Client: The target is a phage tail assembly protein from Hyphomicrobiales: MTKFLDLDAVTAKAEFTVKLNGTEHKLKIASVETFIQNQKEIEKLSLAATAAEELEVVIGIIKRAFPTMPEKEIRGLNLIQLEAIKDFALSANGEKVEPAEGEAPAEGNG

The starting antibody Fv, numbered sequentially along each chain, is: VH: QITLKESGPTLVKPTQTLTLTCTVSGFSVSESAVNWIRQPPGKALEWLGVIRWFGFKFYNAAFMSRLTITKDNSKNQVVLTMNNMDPVDTATYYCARFQEDERQTGLEYWGQGTLVTVSS VL: DIQMTQSPSSLSASVGDRVTITCKASQDVSSYFAWYQQKPGKAPKLLIYDATSLYTGVPDRFSGSGYGTDFTFTISSLQPEDIATYFCQQSHGNSLTFGQGTKLEIK

A model of the two together, with the target as the first chain:
């Protein structure tokens, strides 16, 4: 008896875009490798990390999520825009909704 | 000039959720990290956690399962949510930030604190 | 977790005395270390940051020394207004930890 799973049929359906300077940029769905890379960079942050160090982590997340967006344009965003696009990218890649039983999110400290 | 002010309920019943708001002035929460610290009456200070410039968070492991810190950049506010309150959680709750400079080793600005009592 | 063991827990001294308080970290915290003064009913005030640096406006009778795990706070000549509880604090890594405090009284 053979159990079957067709991984090619398991897909995310939502398409997410961000508009910047008149250009629409599509979200690249995060692979396991991308998720691991994002986590590794976040884990290097500590309480002593500077805003500049944290900013480079945010820019890295955005670059991996929107590979068509030029880095110069990412670096030209104000800080509120940067946070918003980071949060949009993480949420849109199926970032885990907080568990119904009240488990704390692990961002930054986990 | 830089100020932080805590606001929220002063009395909470056991098992309820506490929500406290830190309203800041003289700086933007997008440009600084805001910490939550508490002090039970007559006891030592306990750090609860921090939310940083771009929304990354660090929590004290002892509270991590029932603690959430969020911010609202448009209101210049940081919000502490703590589930399942118990009488041992009775404390004065402070919000505070590190020095502005590249050295983040000391909490320079503190709110005046708000006493939260947890009792039936 | 990094524990901070502060000594002594309480201390009585006369005006003009040299006062020394120590704090030991359970792990190396480099210079990510601070000292605070707290008076009853008030929020703590920062005195020393980066282990040895005097915060702006703090009298120079206060000083801090140490690096790594062993830190010392000194008041060179105790004044009446120095009655308070003093706390050490580390911020190395992903947690911020306070010492238990030292209550300082005037004889």
């Amino acid at each position: 008896m053979t159990k079957f799973l067709d991984l090619d049929a398991v897909t995310a359906k939502a398409e997410f875009t961000v508009k910047l300077n008149g250009t629409e940029h599509k979200l690249k769905i995060a692979s396991v490798e991308t998720f691991i890379q994002n986590q590794k960079e976040i884990e290097k942050l500590s309480l002593a990390a500077t805003a500049a160090e944290e900013l480079e982590v945010v820019i890295g997340i955005i670059k991996r999520a929107f590979p068509t967006m030029p880095e110069k344009e990412i670096r030209g965003l104000n800080l509120i825009q940067l946070e918003a696009i980071k949060d949009f990218a993480l949420s849109a890649n199926g970032e885990k909704v907080e568990p119904a039983e009240g488990e704390a999110p692990a961002e930054g400290n986990g | 000039q830089i100020t932080l002010k805590e606001s929220g309920p002063t009395l909470v019943k056991p098992t309820q959720t506490l929500t406290l708001t830190c309203t800041v002035s003289g700086f933007s929460v997008s440009e600084s990290a805001v910490n939550w610290i508490r002090q039970p009456p007559g006891k030592a200070l306990e750090w609860l956690g921090v939310i940083r410039w771009f929304g990354f968070k660090f929590y004290n492991a002892a509270f991590m399962s029932r603690l959430t810190i969020t911010k609202d950049n448009s209101k210049n506010q940081v919000v502490l949510t703590m589930n399942n309150m118990d009488p041992v959680d009775t404390a004065t709750y402070y919000c505070a930030r590190f020095q502005e400079d590249e050295r983040q080793t000391g909490l320079e600005y503190w709110g005046q604190g708000t006493l939260v009592t947890v009792s039936s | 977790d990094i524990q901070m063991t502060q000594s002594p827990s309480s201390l009585s001294a006369s005006v003009g005395d040299r006062v020394t308080i120590t704090c030991k970290a359970s792990q190396d915290v480099s210079s990510y270390f601070a000292w605070y003064q707290q008076k009853p009913g008030k929020a703590p005030k920062l005195l020393i940051y980066d282990a040895t640096s005097l915060y702006t406006g703090v009298p120079d009778r206060f000083s801090g020394s140490g690096y790594g795990t062993d830190f010392t706070f000194t008041i060179s000549s105790l004044q009446p207004e120095d009655i308070a509880t003093y706390f050490c604090q580390q911020s190395h890594g992903n947690s911020l930890t306070f010492g238990q405090g030292t209550k300082l009284e005037i004889k």

Consultant: All structures and binding outcomes here are computational predictions, not measurements.

Client: Give me a call on heavy Ser30Asp, heavy Phe58Ser and light Leu96Val together: keep, cut, or indifferent?

Consultant: Cut; predicted binding worsens. Heavy Phe58 lies against target Leu45, Ser46 and Leu47, a loop that serine abandons for target Glu107. Heavy Asp30 puts a negative charge near target Glu83, while light 96 only grazes target Leu47 either way. Lost packing and repulsion are both plausible causes. The starting design remains the incumbent.

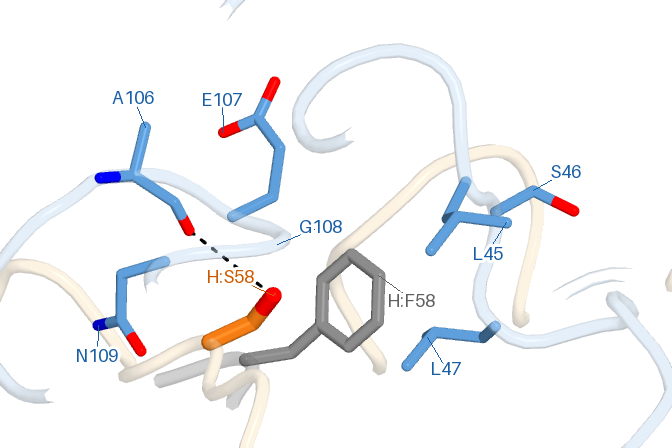
Heavy Phe58Ser, old side chain gray and new orange, with target residues including Leu45, Leu47 and Glu107 in blue. Dashes in these pictures mark polar contacts in a single prediction; some don't hold up in repeat predictions, and the text doesn't count them.

Client: Light Gly93Asp: good idea or bad idea for binding?

Consultant: Neither, really. Predicted binding holds steady. Both residues hydrogen-bond to target Leu47 backbone to backbone, which needs no side chain. Glycine stays.

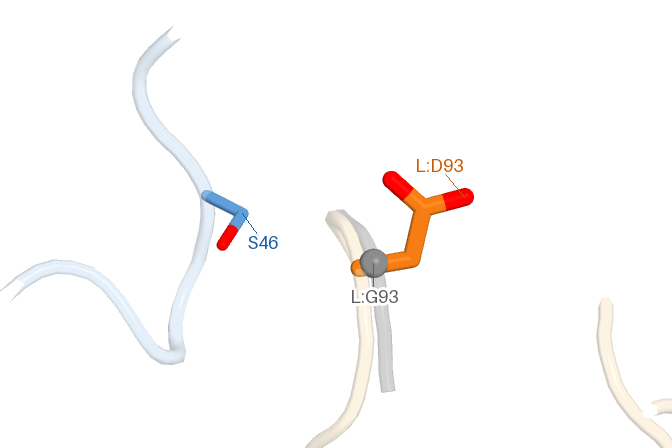
Light Gly93Asp with target Ser46.

Client: Tell me if heavy Phe54Met compromises binding.

Consultant: It doesn't; it strengthens predicted binding. This CDR-H2 residue sits against target Glu54, Leu55, Val58 and Leu79. Methionine keeps those contacts, reaches target Leu82 and Glu83, and adds a backbone hydrogen bond to target Glu54. Its flexible, nonpolar chain probably fits between the helices better than a rigid ring. This variant becomes the incumbent.

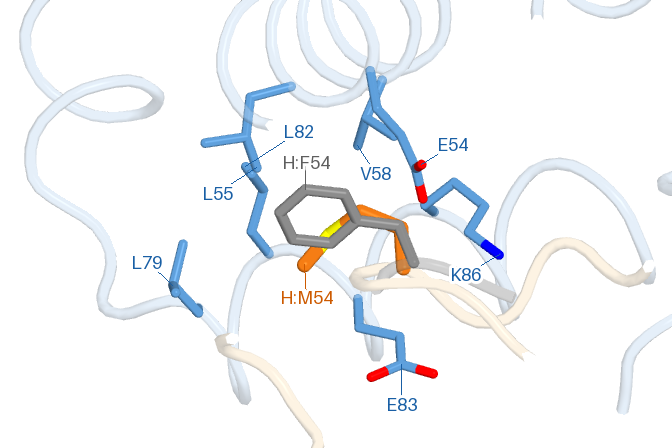
Heavy Phe54Met with target residues including Leu55, Val58, Leu79 and Leu82.

Client: Does heavy Ser30Ile disrupt association with the target?

Consultant: No, association is predicted to improve. Serine in CDR-H1 hardly reaches target Leu79, Ile80 and Glu83, whereas isoleucine rests against them. A more hydrophobic residue seems to suit this partly greasy helix surface. The mutation is carried forward.

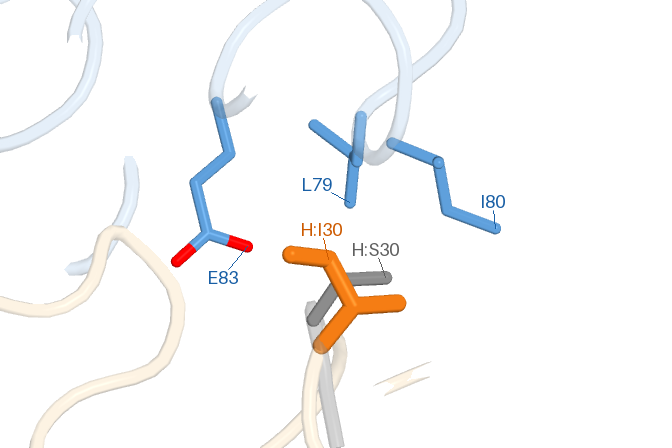
Heavy Ser30Ile with target Leu79, Ile80 and Glu83.

Client: Describe how the variant with heavy Met54Asn, Phe56Tyr and Phe58Trp binds compared with the incumbent.

Consultant: It is predicted to bind far more weakly, so it is dropped. The original residues cover a hydrophobic surface including target Ile42, Leu45, Leu55 and Val58. The variant cannot be placed reliably, so its contacts are unknown. Added polarity or bulk may be responsible, but no single mutation can be blamed.

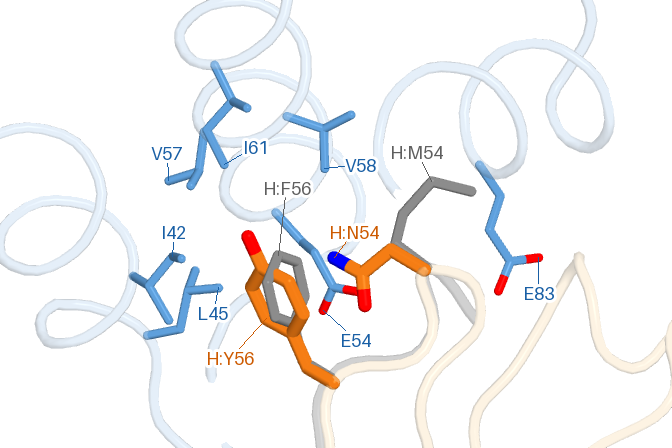
Heavy Met54Asn and Phe56Tyr laid onto the incumbent's pose, with target residues including Ile42, Leu45 and Val58.

Client: Keep, cut, or indifferent on heavy Arg52Leu, heavy Glu102Thr and light Leu96Val?

Consultant: Cut; computed binding worsens. Heavy Arg52 forms a salt bridge with target Glu54 and hydrogen-bonds to the backbone of target Leu47 and Ala49. Leucine only leans on that glutamate. Heavy Thr102 settles against target Thr50, light 96 stays peripheral, and the binder shifts. Losing arginine's polar bonds is the likeliest cause, though it isn't isolated here.

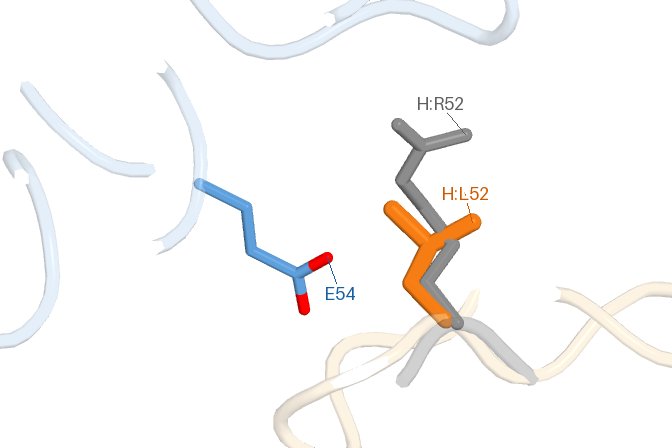
Heavy Arg52Leu with target Glu54, the old binder laid onto the new pose.

Client: Is heavy Phe56Leu a good or bad idea?

Consultant: Bad idea; predicted binding drops sharply. The ring spans target Ile42, Leu45, Glu54, Val58 and Lys86, of which leucine retains only Leu45 and Glu54. Hydrophobicity alone seems insufficient without the ring's reach and shape. Phenylalanine stays.

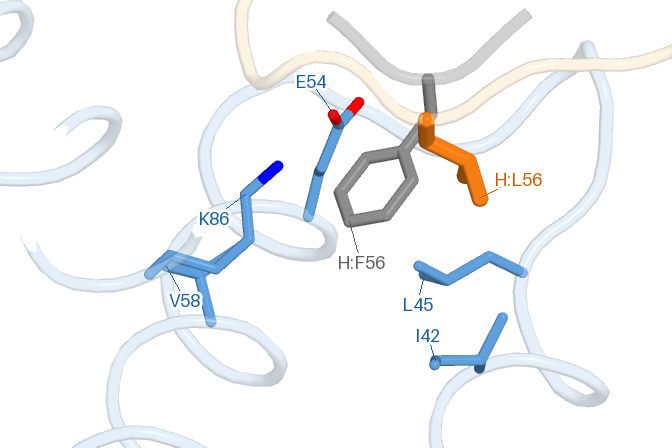
Heavy Phe56Leu with target Ile42, Leu45, Glu54, Val58 and Lys86.

Client: Tell me whether heavy Ile30Pro compromises binding.

Consultant: No, modelled binding is intact. Proline only brushes target Leu79 and Ile80, while heavy Trp53 gains a backbone hydrogen bond to target Glu54. That bond may compensate, or nonpolar character may matter more here than close packing. With no clear gain, isoleucine stays.

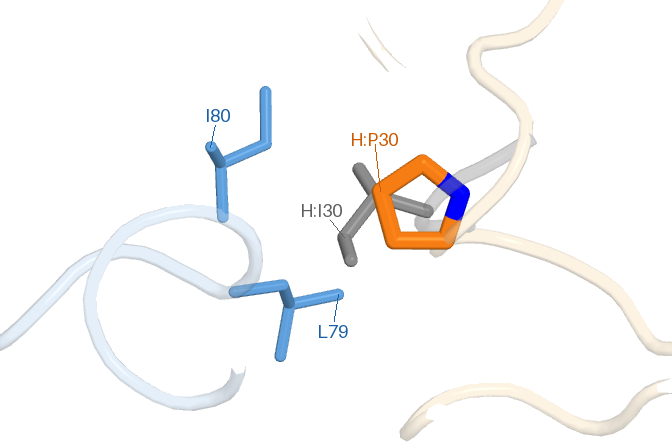
Heavy Ile30Pro with target Leu79 and Ile80, the old binder laid onto the new pose.

Client: Do heavy Trp53Gly, light Asn94Lys and light Ser95His together disrupt association?

Consultant: No, they are predicted to promote it. Glycine gives up tryptophan's packing against target Thr50, Ala51 and Glu54, but neighbouring heavy Arg52 gains contacts with target Ala49 and Thr50, and heavy Gln104 with target Ala48. In CDR-L3, light Lys94 hydrogen-bonds to the backbone of target Glu43 and Leu45, where asparagine made little contact; light 95 remains marginal. Lysine's reach or the room glycine frees could each help, so the credit belongs to the set. This variant is the new incumbent.

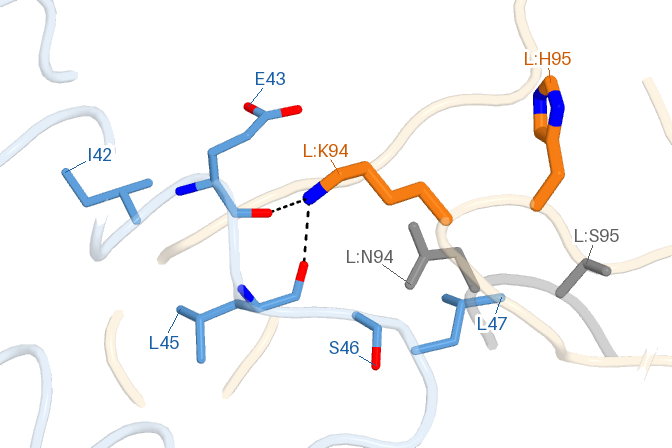
Light Asn94Lys and Ser95His with target residues including Glu43, Leu45 and Leu47.

Client: How does the heavy Met54Arg variant bind compared with the incumbent?

Consultant: Far more weakly, by prediction. Arginine gains a salt bridge with target Glu83 but loses the packing against target Leu79 and the backbone bond to target Glu54. Heavy Arg52 and Phe56 also lose contacts. A charge probably costs more in this hydrophobic site than the salt bridge repays. Methionine stays.

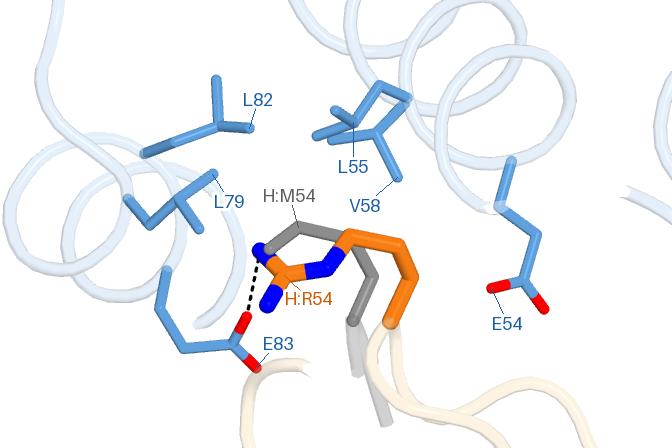
Heavy Met54Arg with target residues including Leu55, Leu79 and Glu83.

Client: Give me a call on heavy Glu102His.

Consultant: Indifferent; predicted binding is flat. Either residue at this CDR-H3 position only skims target Thr50, so little appears to be at stake. Glutamate stays.

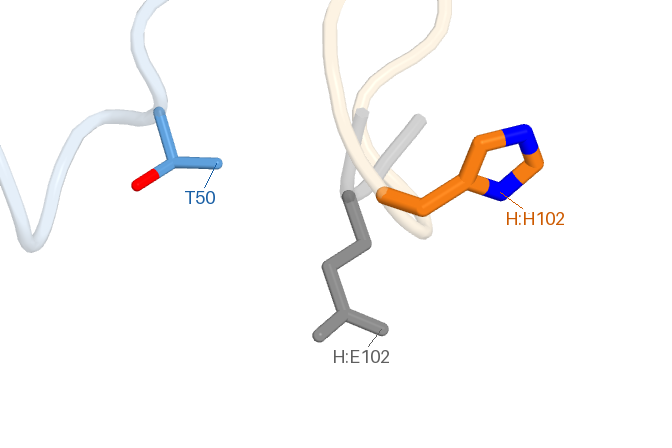
Heavy Glu102His with target Thr50.

Client: Light Tyr32Trp: good idea or bad?

Consultant: Neither; computed binding holds steady. Both rings rest on target Ala48 from CDR-L1. The larger one finds no new partner, and heavy Arg52 and Gln104 lose some contact with the target loop at no evident cost. Tyrosine stays.

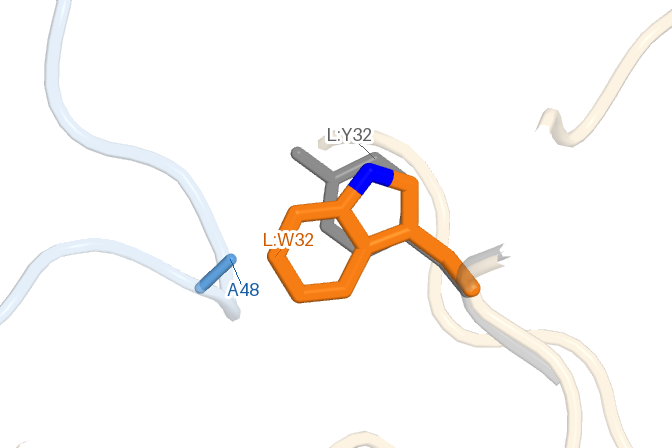
Light Tyr32Trp with target Ala48, the old binder laid onto the new pose.

Client: Tell me if heavy Lys57Met, heavy Glu102Gln and light Leu96Met compromise binding.

Consultant: No, predicted binding is about the same. Heavy 57 trades a salt bridge with target Glu98 for contacts with target Pro99 and Ala100, and heavy Phe58 and Tyr59 also engage that stretch. The other mutated positions remain marginal. Gains and losses may cancel, and the incumbent stands.

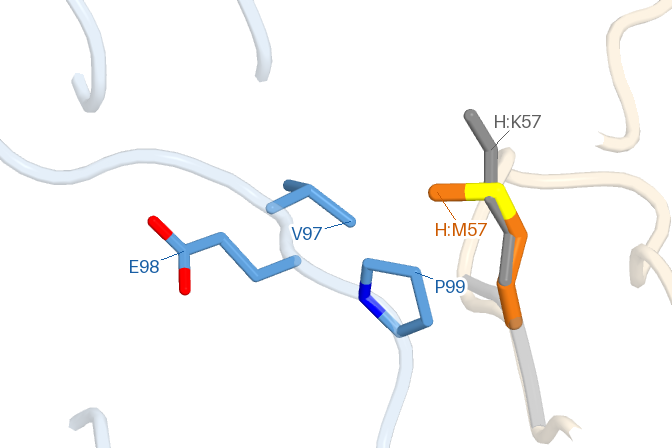
Heavy Lys57Met with target Val97, Glu98 and Pro99, the old binder laid onto the new pose.

Client: Does heavy Phe56Gln disrupt association?

Consultant: Yes, modelled association weakens. Glutamine hydrogen-bonds to the backbone of target Ile42 and still meets Leu45, but loses the ring's other partners. The new bond apparently cannot replace broad packing, so the variant is dropped.

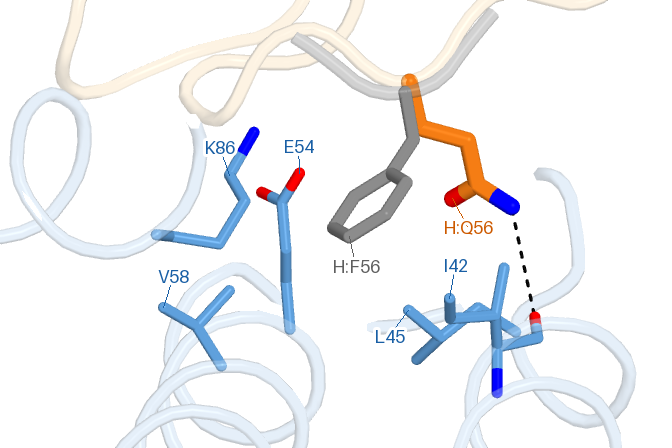
Heavy Phe56Gln with target Ile42, Leu45, Glu54, Val58 and Lys86.

Client: Describe binding with heavy Arg52Tyr, light Gly93Trp and light Lys94Ile.

Consultant: It is expected to bind much as the incumbent does. Tyrosine loses the salt bridge to target Glu54 but still bonds to the target loop's backbone. Light Trp93 swaps a backbone bond for packing around target Leu47 and Pro105, and light Ile94 contacts target Ser46 and Ala48 in place of Glu43 and Leu45. The binder repositions, perhaps balancing losses with new packing. None of these mutations is kept.

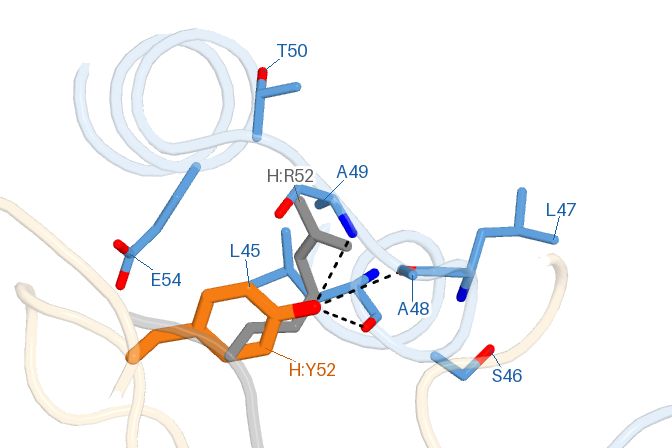
Heavy Arg52Tyr with target Leu45 through Thr50 and Glu54.

Client: And heavy Arg52Tyr alone: keep, cut, or indifferent?

Consultant: Cut; predicted binding worsens. The binder shifts, and tyrosine keeps bonds to the backbone of target Ser46 and Leu47 but loses those to Ala49 and Thr50, along with the salt bridge. This suggests the light mutations in the previous variant were offsetting a loss.

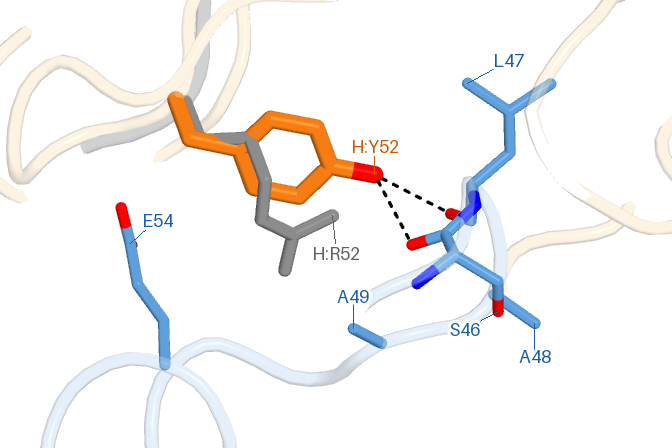
Heavy Arg52Tyr with target Ser46 through Ala49 and Glu54, the old binder laid onto the new pose.

Client: Is heavy Glu102Leu a good or bad idea?

Consultant: Neither, really. Predicted affinity holds. The binder moves, but leucine, like glutamate, scarcely meets target Thr50, which probably explains the tolerance. The incumbent stays.

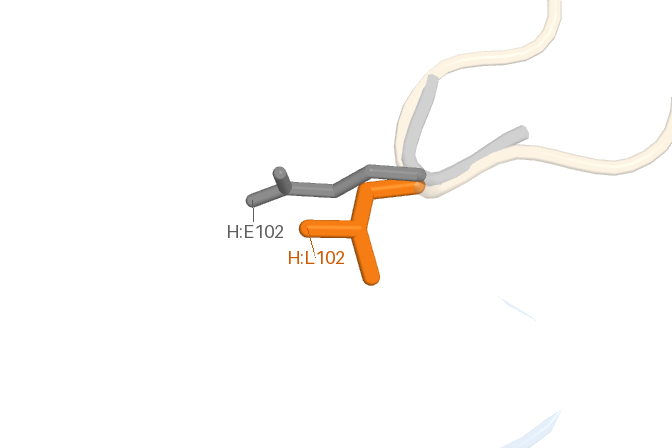
Heavy Glu102Leu, the old binder laid onto the new pose, with no target residue close enough to draw.

Client: Tell me if heavy Phe56Asn compromises binding.

Consultant: Yes, predicted binding is compromised. Short, polar asparagine only grazes target Ile42, Leu45 and Glu54, and heavy Phe58 loses target Leu45. The ring again seems necessary and is retained, though the contacts don't explain why leucine fares worse than either amide.

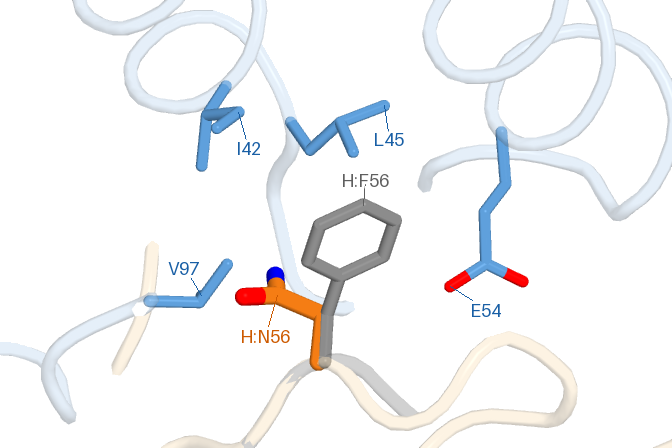
Heavy Phe56Asn with target Ile42, Leu45, Glu54 and Val97, the old binder laid onto the new pose.

Client: Which design is best overall?

Consultant: The one carrying heavy Ser30Ile, Trp53Gly and Phe54Met with light Asn94Lys and Ser95His. It is predicted to bind far better than the start, with a confidently modelled interface: VH: QITLKESGPTLVKPTQTLTLTCTVSGFSVIESAVNWIRQPPGKALEWLGVIRGMGFKFYNAAFMSRLTITKDNSKNQVVLTMNNMDPVDTATYYCARFQEDERQTGLEYWGQGTLVTVSS VL: DIQMTQSPSSLSASVGDRVTITCKASQDVSSYFAWYQQKPGKAPKLLIYDATSLYTGVPDRFSGSGYGTDFTFTISSLQPEDIATYFCQQSHGKHLTFGQGTKLEIK

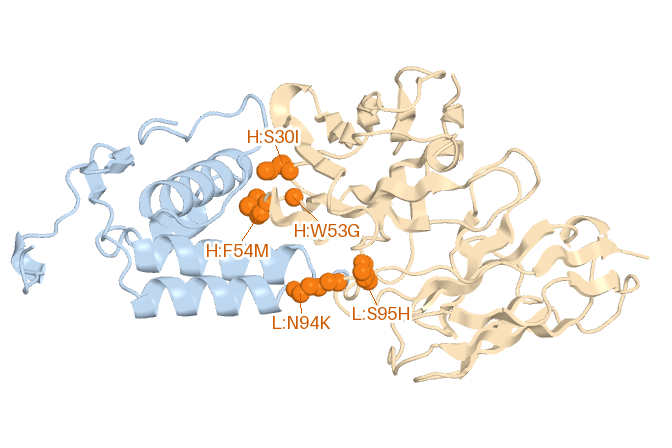
The final complex, target pale blue and binder pale orange, with side chains that differ from the start as orange spheres.

Client: What does this target want from a binder?

Consultant: The predictions favor an interface built on CDR-H2. Heavy 52 prefers arginine, which pairs with target Glu54 and bonds to the target backbone between Ser46 and Thr50. Heavy 54 prefers flexible, nonpolar methionine against target Leu55, Val58 and Leu79. Heavy 56 prefers phenylalanine, spanning target Ile42, Leu45 and Val58.

Around that core, they favor a nonpolar residue at heavy 30. Heavy Phe58, heavy Gly53 and light Lys94 also look useful, though that evidence comes only from combined mutations. Heavy 102 tolerates varied chemistry without benefit. Avoid arginine at heavy 54, smaller nonaromatic residues at heavy 56, and replacing heavy Arg52 without compensation elsewhere. In these predictions, a new polar bond at heavy 54 or 56 does not repay lost hydrophobic packing.